Target, a bacterial DinB-like domain-containing protein: MSVKQSLKTLLARDLSRLFKEIENYKDETKLWIIAEDISNSGGNLCLHLIGNLSTYLAKELGGFPYERDRPAEFSTKGLSKETLLTMLKALSEKVEKTMESLTDEQLSANYPDEVLGYPMTSEYFIIHLSGHLNYHLGQINYHRRLLDTQS

Starting minibinder, 79 residues: GFEDEEQLDFTEAEKREIFRGGRMLLQRLQNELAEAEEAPDADSPEVKKIIRELRKKIDKLIDAIWDGSASAIYYMLNN

The site combines the target's basic Arg68 and Arg70, an acidic and then hydrophobic loop from Asp113 to Gly117, and a helical surface bearing His128, His132 and Tyr135. The binder meets it mainly with its N-terminal loop and first two helices. All structures and outcomes here are computed, and none has been measured. Substitutions are always in the binder, and each mutant is made from and compared with the reference, the best design so far.

## Mutant 1

Q: What does E5G+K15M do to the starting design?

A: The mutant is far inferior by the score. Glu5 in the N-terminal loop forms a salt bridge with target Arg70, and Lys15 in helix 1 forms one with target Asp113. Both charges disappear and no reliable binding mode is predicted, suggesting that at least one pairing matters.

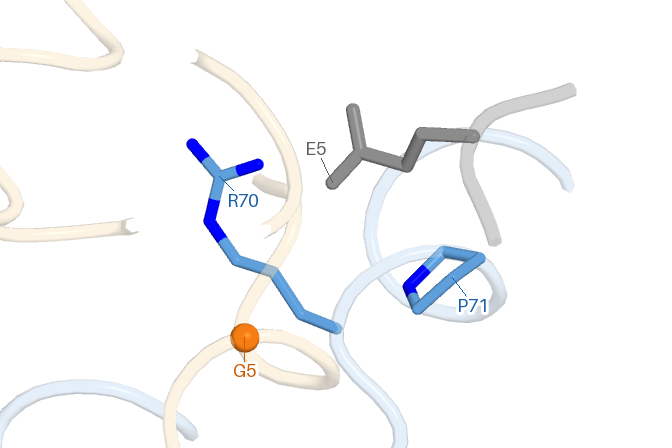
E5G laid onto the earlier pose, with the old residue gray, the new one orange, and target Arg70 and Pro71 blue. Dashes in these pictures mark polar contacts in a single prediction; some don't hold up in repeat predictions, and the text doesn't count them.

## Mutant 2

Q: How does R16E+D67N compare?

A: By the score it is far inferior, with no dependable placement. Arg16 in helix 1 pairs with target Glu114, which glutamate would repel. Asp67 in helix 2 bridges target Arg68 and Arg70 and hydrogen-bonds to target Asn52; asparagine keeps its shape but lacks its charge. Either change could be responsible.

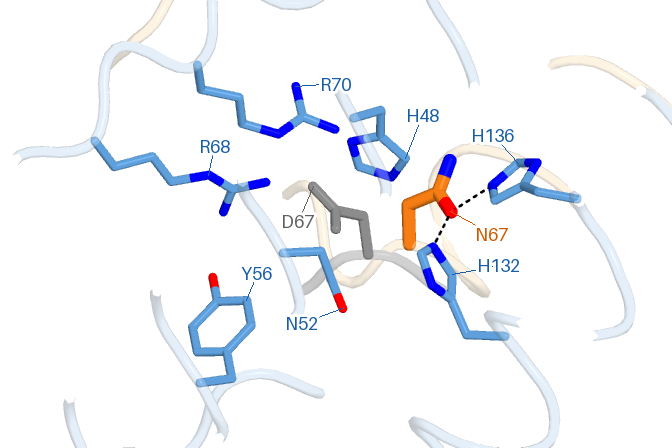
D67N among target His48, Asn52, Tyr56, Arg68 and Arg70.

## Mutant 3

Q: What follows from E12R+F19R+W66Q?

A: A far inferior design results, and its position on the target is uncertain. Glu12 lies near the target's acidic Asp113 and Glu114, so arginine looks suitable. However, Phe19 rests on target Leu116 and Gly117, and Trp66 on target His128, His132 and Tyr135. Making both aromatics polar probably outweighs any electrostatic benefit.

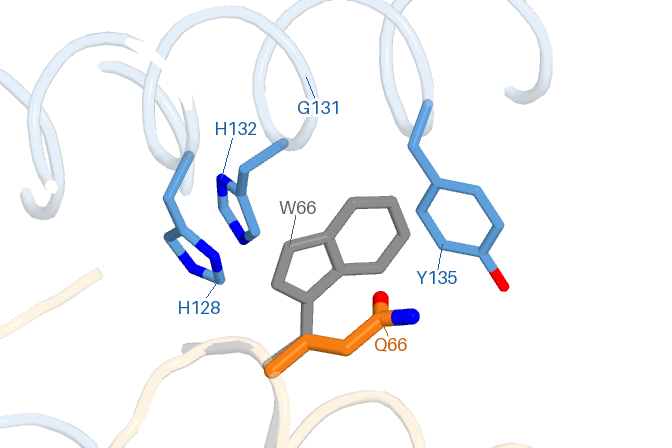
W66Q laid onto the earlier pose beside target His128, His132 and Tyr135.

## Mutant 4

Q: Where does F2Y+W66L stand?

A: It is superior by the score and becomes the reference. Tyr2 keeps phenylalanine's contact with target Phe74 but leaves target Arg70. Leu66, in helix 2, covers less surface than tryptophan while retaining the backbone hydrogen bond to target His128 and packing against target Tyr135. A smaller hydrophobic residue evidently suffices, though the contacts do not explain the gain.

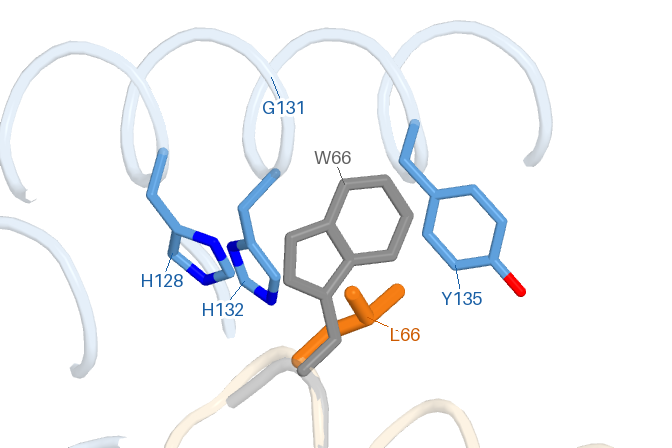
W66L against target His128, Gly131, His132 and Tyr135.

## Mutant 5

Q: What is the effect of R16Q+G68V?

A: The score rates it far inferior, and no convincing complex emerges. Glutamine cannot reproduce Arg16's salt bridge to target Glu114. Gly68, just after helix 2, makes a backbone hydrogen bond to target Tyr56, and a branched valine may crowd or distort this loop.

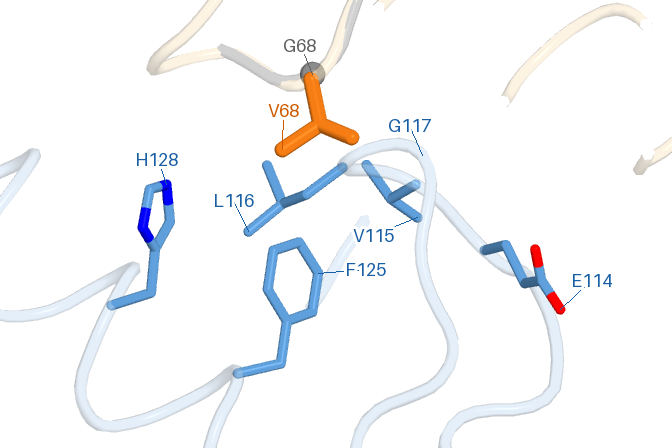
G68V laid onto the earlier pose near target Val115, Leu116, Phe125 and His128.

## Mutant 6

Q: How does E5S+D67E fare?

A: It is far inferior by the score and cannot be placed reliably. Serine gives up Glu5's ionic pairing with target Arg70. Glu67 preserves the charge of Asp67, but its extra methylene may overshoot target Asn52, Arg68 and Arg70. The two effects cannot be separated.

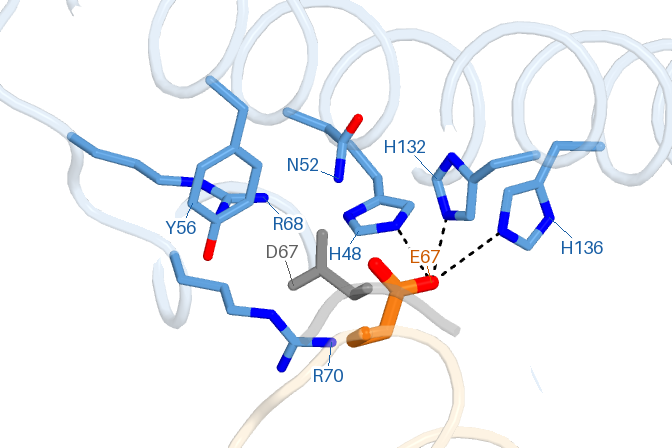
D67E with target Asn52, Arg68, Arg70 and nearby histidines.

## Mutant 7

Q: What happens with E12N+N78Q?

A: This mutant is superior by the score, and both substitutions carry forward. Asn12 removes a negative charge beside target Asp113 and Glu114 and hydrogen-bonds to the latter's backbone. Binder Glu5 also gains contact with target Pro71. Position 78 in helix 3 has no lasting target contact either way, so Asn12 is the likelier cause.

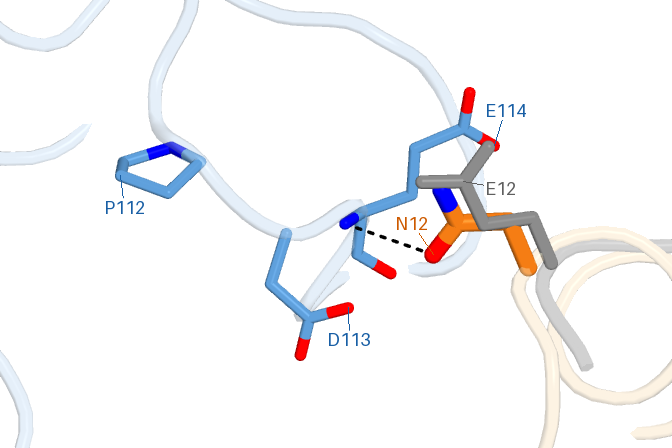
E12N beside target Pro112, Asp113 and Glu114.

## Mutant 8

Q: What comes of two loop aspartates, Y2D+S69D?

A: The result is inferior by the score. Binder Asp69 adds a salt bridge to target Arg70, which serine only leaned against, but binder Glu5 loses its own bridge to that arginine. Asp2 also abandons tyrosine's contact with target Phe74. The acids at 5 and 69 may compete for one partner.

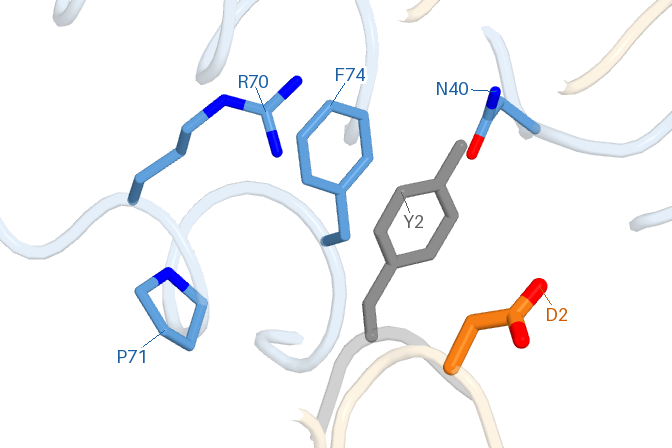
Y2D near target Asn40, Arg70, Pro71 and Phe74.

## Mutant 9

Q: How does Y2D+Q7E+K56R compare?

A: It is about level by the score, so the reference stays. Asp2 leaves target Phe74, Glu7 only grazes target Pro71, and Glu5 loses its salt bridge. In helix 2, Arg56 bonds to the backbone of target Ile38 where lysine reached target Glu36. Either arginine compensates or those loop contacts matter little here.

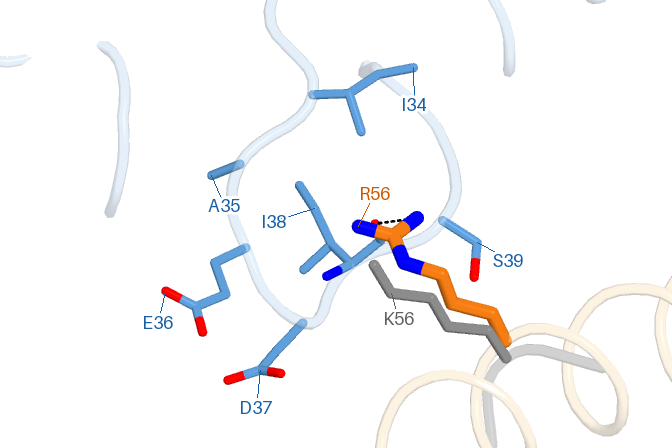
K56R along the target stretch from Ile34 to Ser39.

## Mutant 10

Q: What does E3L+S69D do?

A: By the score, it is inferior. Leu3 loses Glu3's contact with target Ser75. Binder Asp69 again pairs with target Arg70 while Glu5 lets go, and Asp67 loses its backbone bond to target Tyr56. An extra acid here may unsettle the existing network, although S69D is not tested alone.

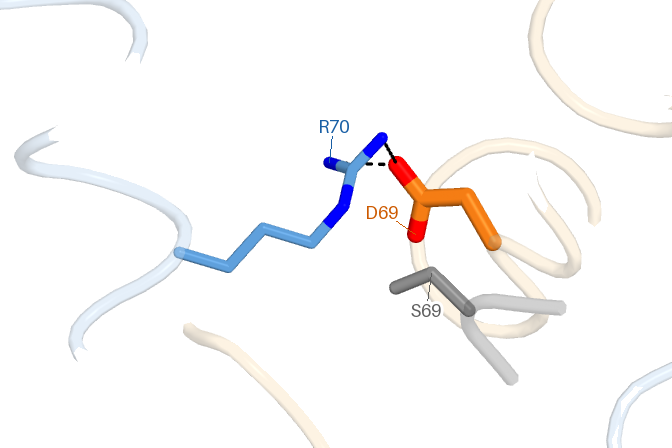
S69D next to target Arg70.

## Mutant 11

Q: Where does E5Y+Q7I, in the N-terminal loop, stand?

A: It proves inferior by the score. Glu5's contacts with target Arg70 and Pro71 vanish, and Tyr5 finds no stable partner. Ile7 rests on target Pro71 as glutamine did, so the loop appears to surrender a salt bridge for little return.

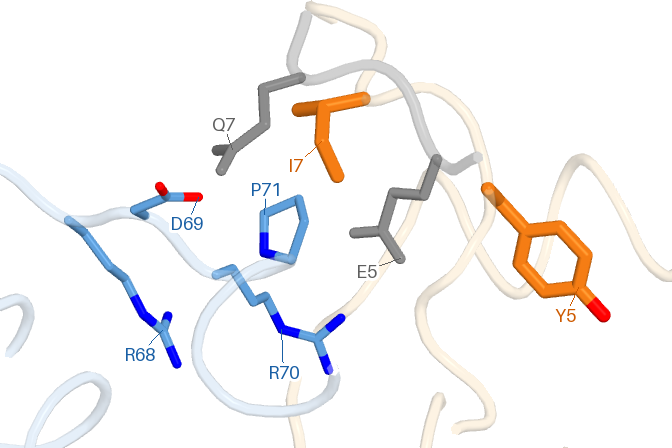
Q7I and E5Y beside target Arg68, Asp69, Arg70 and Pro71.

## Mutant 12

Q: What follows from Y2V+F19M+G68M?

A: The design is far inferior by the score. Val2 loses target Phe74, and Met19 loses target Val115. Met68 replaces glycine's backbone bond to target Tyr56 with packing against target Val115, Leu116, Phe125, His128 and His132. The binder shifts, and Leu66 loses its bond to target His128. Despite its new contacts, the bulk at 68 probably displaces the binder.

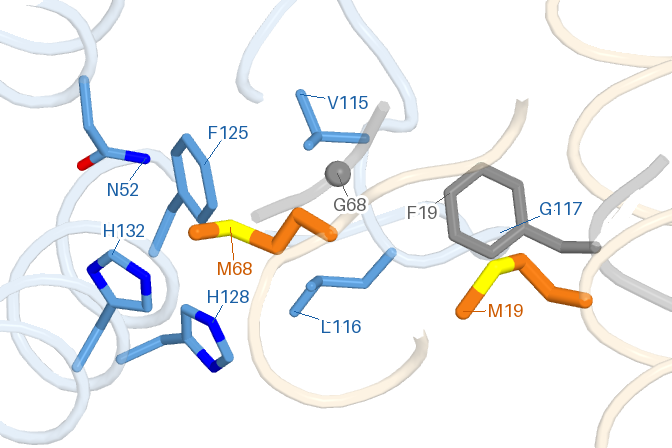
G68M and F19M among target Val115, Leu116, Phe125, His128 and His132.

## Mutant 13

Q: How does Y2W+R16K+D67H fare?

A: It scores as far inferior, with no trustworthy arrangement of the complex. Trp2 enlarges the ring that met target Phe74, and Lys16 keeps the charge that paired with target Glu114. His67 removes the acid facing target Arg68 and Arg70, making it the leading suspect, though lysine's shorter reach may also matter.

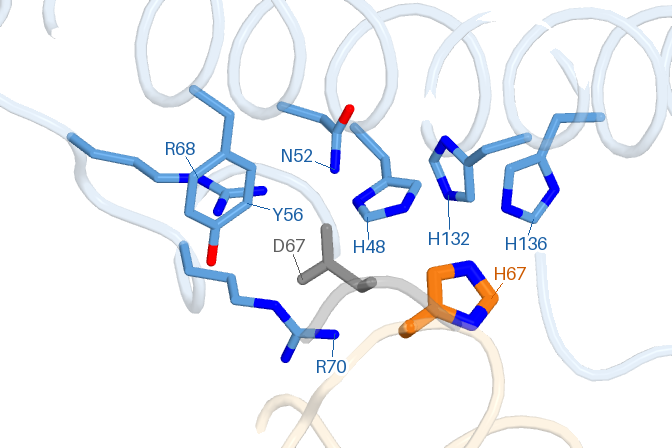
D67H amid target His48, Asn52, Tyr56, Arg68 and Arg70.

## Mutant 14

Q: What is the effect of K56Y+S69Q?

A: The score is essentially unchanged, and neither substitution is kept. Tyr56 in the binder loses lysine's bond to the backbone of target Glu36 and merely brushes target Ser39. Gln69 stays against target Arg70 and adds a hydrogen bond to target Tyr56. With some packing lost elsewhere, gains and losses plausibly cancel.

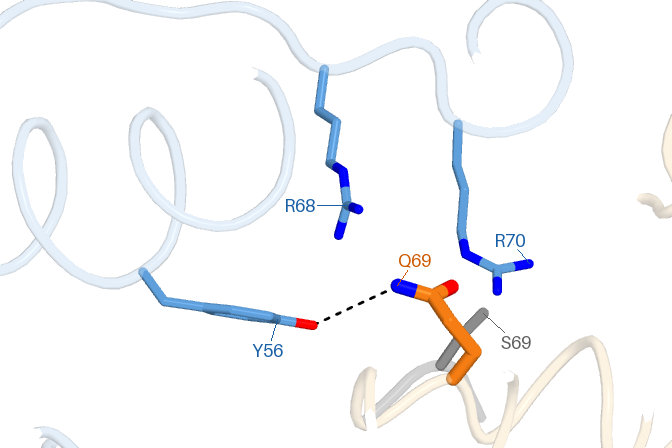
S69Q with target Tyr56, Arg68 and Arg70.

## Mutant 15

Q: What happens with E5Y+G21A+M76A?

A: The mutant is superior by the score and takes over as the reference. Tyr5 trades glutamate's salt bridge for a hydrogen bond to target Arg70 and lies against target Pro71, while Gln7 gains a bond to that arginine's backbone. Neither alanine, in helices 1 and 3, steadily touches the target. Tyr5 found no partner alongside Ile7 in mutant 11, so it may depend on Gln7, or the alanines may help indirectly.

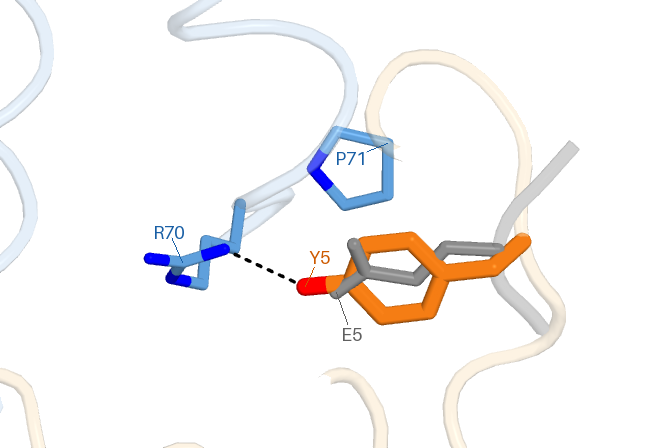
E5Y beside target Arg70 and Pro71.

## Mutant 16

Q: How does K60R+L66I, in helix 2, compare?

A: It is far inferior by the score. Arg60 hydrogen-bonds to target Ser39, which lysine scarcely reached, and Ile66 keeps leucine's contacts with target His128 and Tyr135. These local contacts do not explain the drop. Binder residues 3, 5 and 7 each lose an interaction, perhaps reflecting a subtle change in fit.

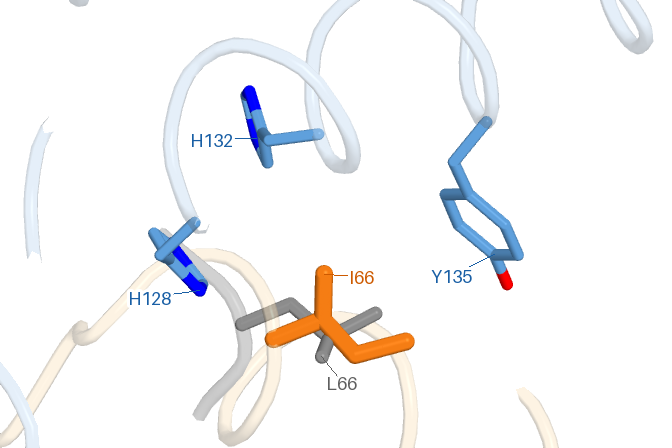
L66I against target His128, His132 and Tyr135.

## Mutant 17

Q: What comes of E3D+Y5D+S69D?

A: The score places it far below the reference, a much inferior design. Asp3 loses target Phe74 and Ser75, while Asp5 loses the bond to target Arg70 and only skims target Pro71. Binder Asp69 gains its salt bridge, but Gly68 releases target Tyr56. The short acids seem unable to hold the N-terminal loop against the target.

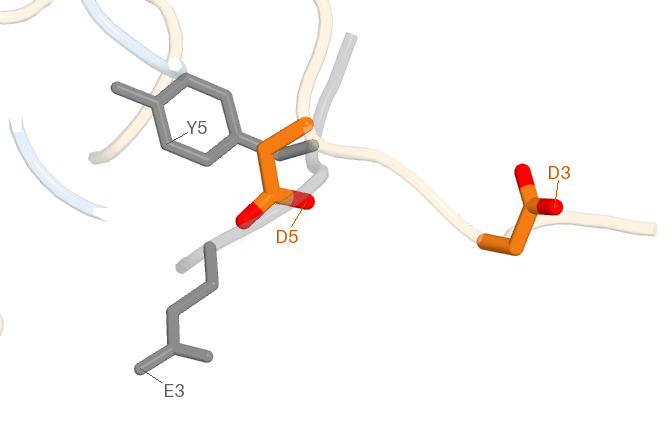
E3D and Y5D, with the old binder laid onto the new pose and no target residue near enough to draw.

## Mutant 18

Q: Where does F19V+K60E+L66W stand?

A: It is inferior by the score. The smaller Val19 no longer reaches target Val115. Glu60 makes no lasting contact, and neighbouring Asp59 loses its bond to target Ser39. Trp66 packs against target His128 and His132 instead of Tyr135. Added bulk at 66 apparently fails to offset the losses.

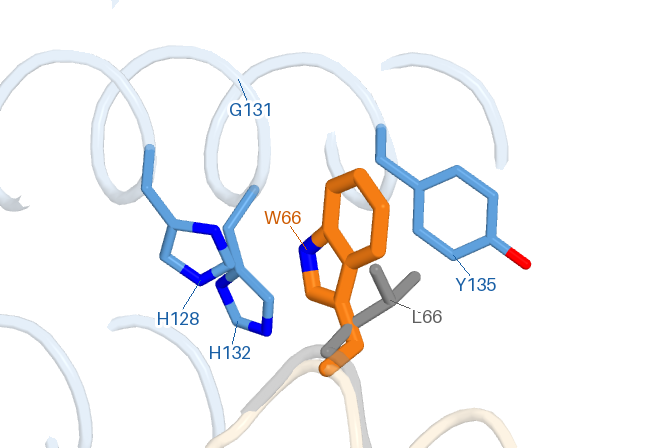
L66W near target His128, Gly131, His132 and Tyr135.

## Mutant 19

Q: What does Y2R+F19V+L66W do?

A: By the score, this mutant is far inferior. Val19 again misses target Val115, although Trp66 now touches target Tyr135 as well as both histidines. Arg2 loses tyrosine's faint contact with target Pro71, and Glu3 leaves target Phe74 and Ser75. A loosened N-terminus may explain the larger drop than in mutant 18, though position 60 also differs.

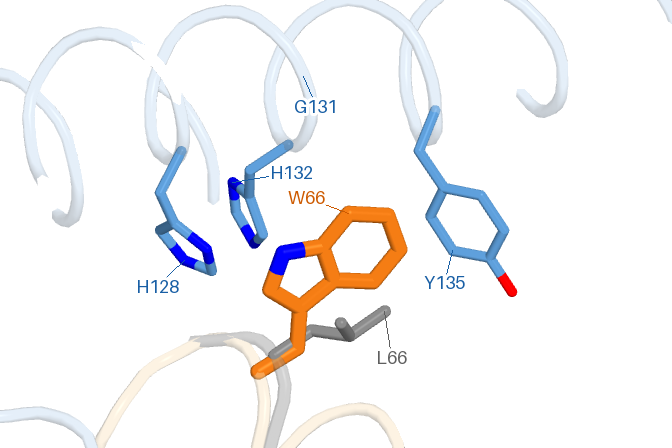
L66W beside target His128, His132 and Tyr135.

## The best design

Mutant 15 is the best overall and far superior to the start by the score. It carries F2Y+E5Y+E12N+G21A+W66L+M76A+N78Q.

Its sequence: GYEDYEQLDFTNAEKREIFRAGRMLLQRLQNELAEAEEAPDADSPEVKKIIRELRKKIDKLIDAILDGSASAIYYALQN

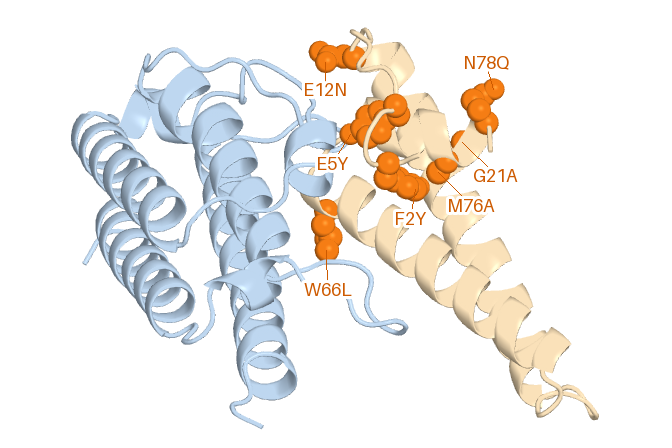
The final complex, with the target pale blue, the binder pale orange and the side chains that differ from the start as orange spheres.

## What this target wants

Because substitutions always come in groups, the preferences at single positions are inferred. The predictions favor a compact acid, Asp67, facing target Asn52, Arg68 and Arg70, flanked by hydrophobic Leu66 on target Tyr135 and by Gly68, whose backbone bonds to target Tyr56. Earlier in helix 2, Arg52, Asp59 and Asp63 supply polar contacts to target Glu36, Ser39 and Asn40.

In helix 1, they favor basic Lys15 and Arg16 and neutral, polar Asn12 opposite target Asp113 and Glu114, with aromatic Phe19 covering target Val115 to Gly117. In the N-terminal loop, they favor Tyr5 together with Gln7 along target Arg70 and Pro71, and Glu3 reaching target Phe74 and Ser75. Binder position 56 appears tolerant.

The predictions disfavor replacing Asp67 or Arg16, adding bulk at 68, giving up the ring at 19, placing aspartate at 69, and combining Arg60 with Ile66. A new contact seems to do little for predicted binding when it costs established ones.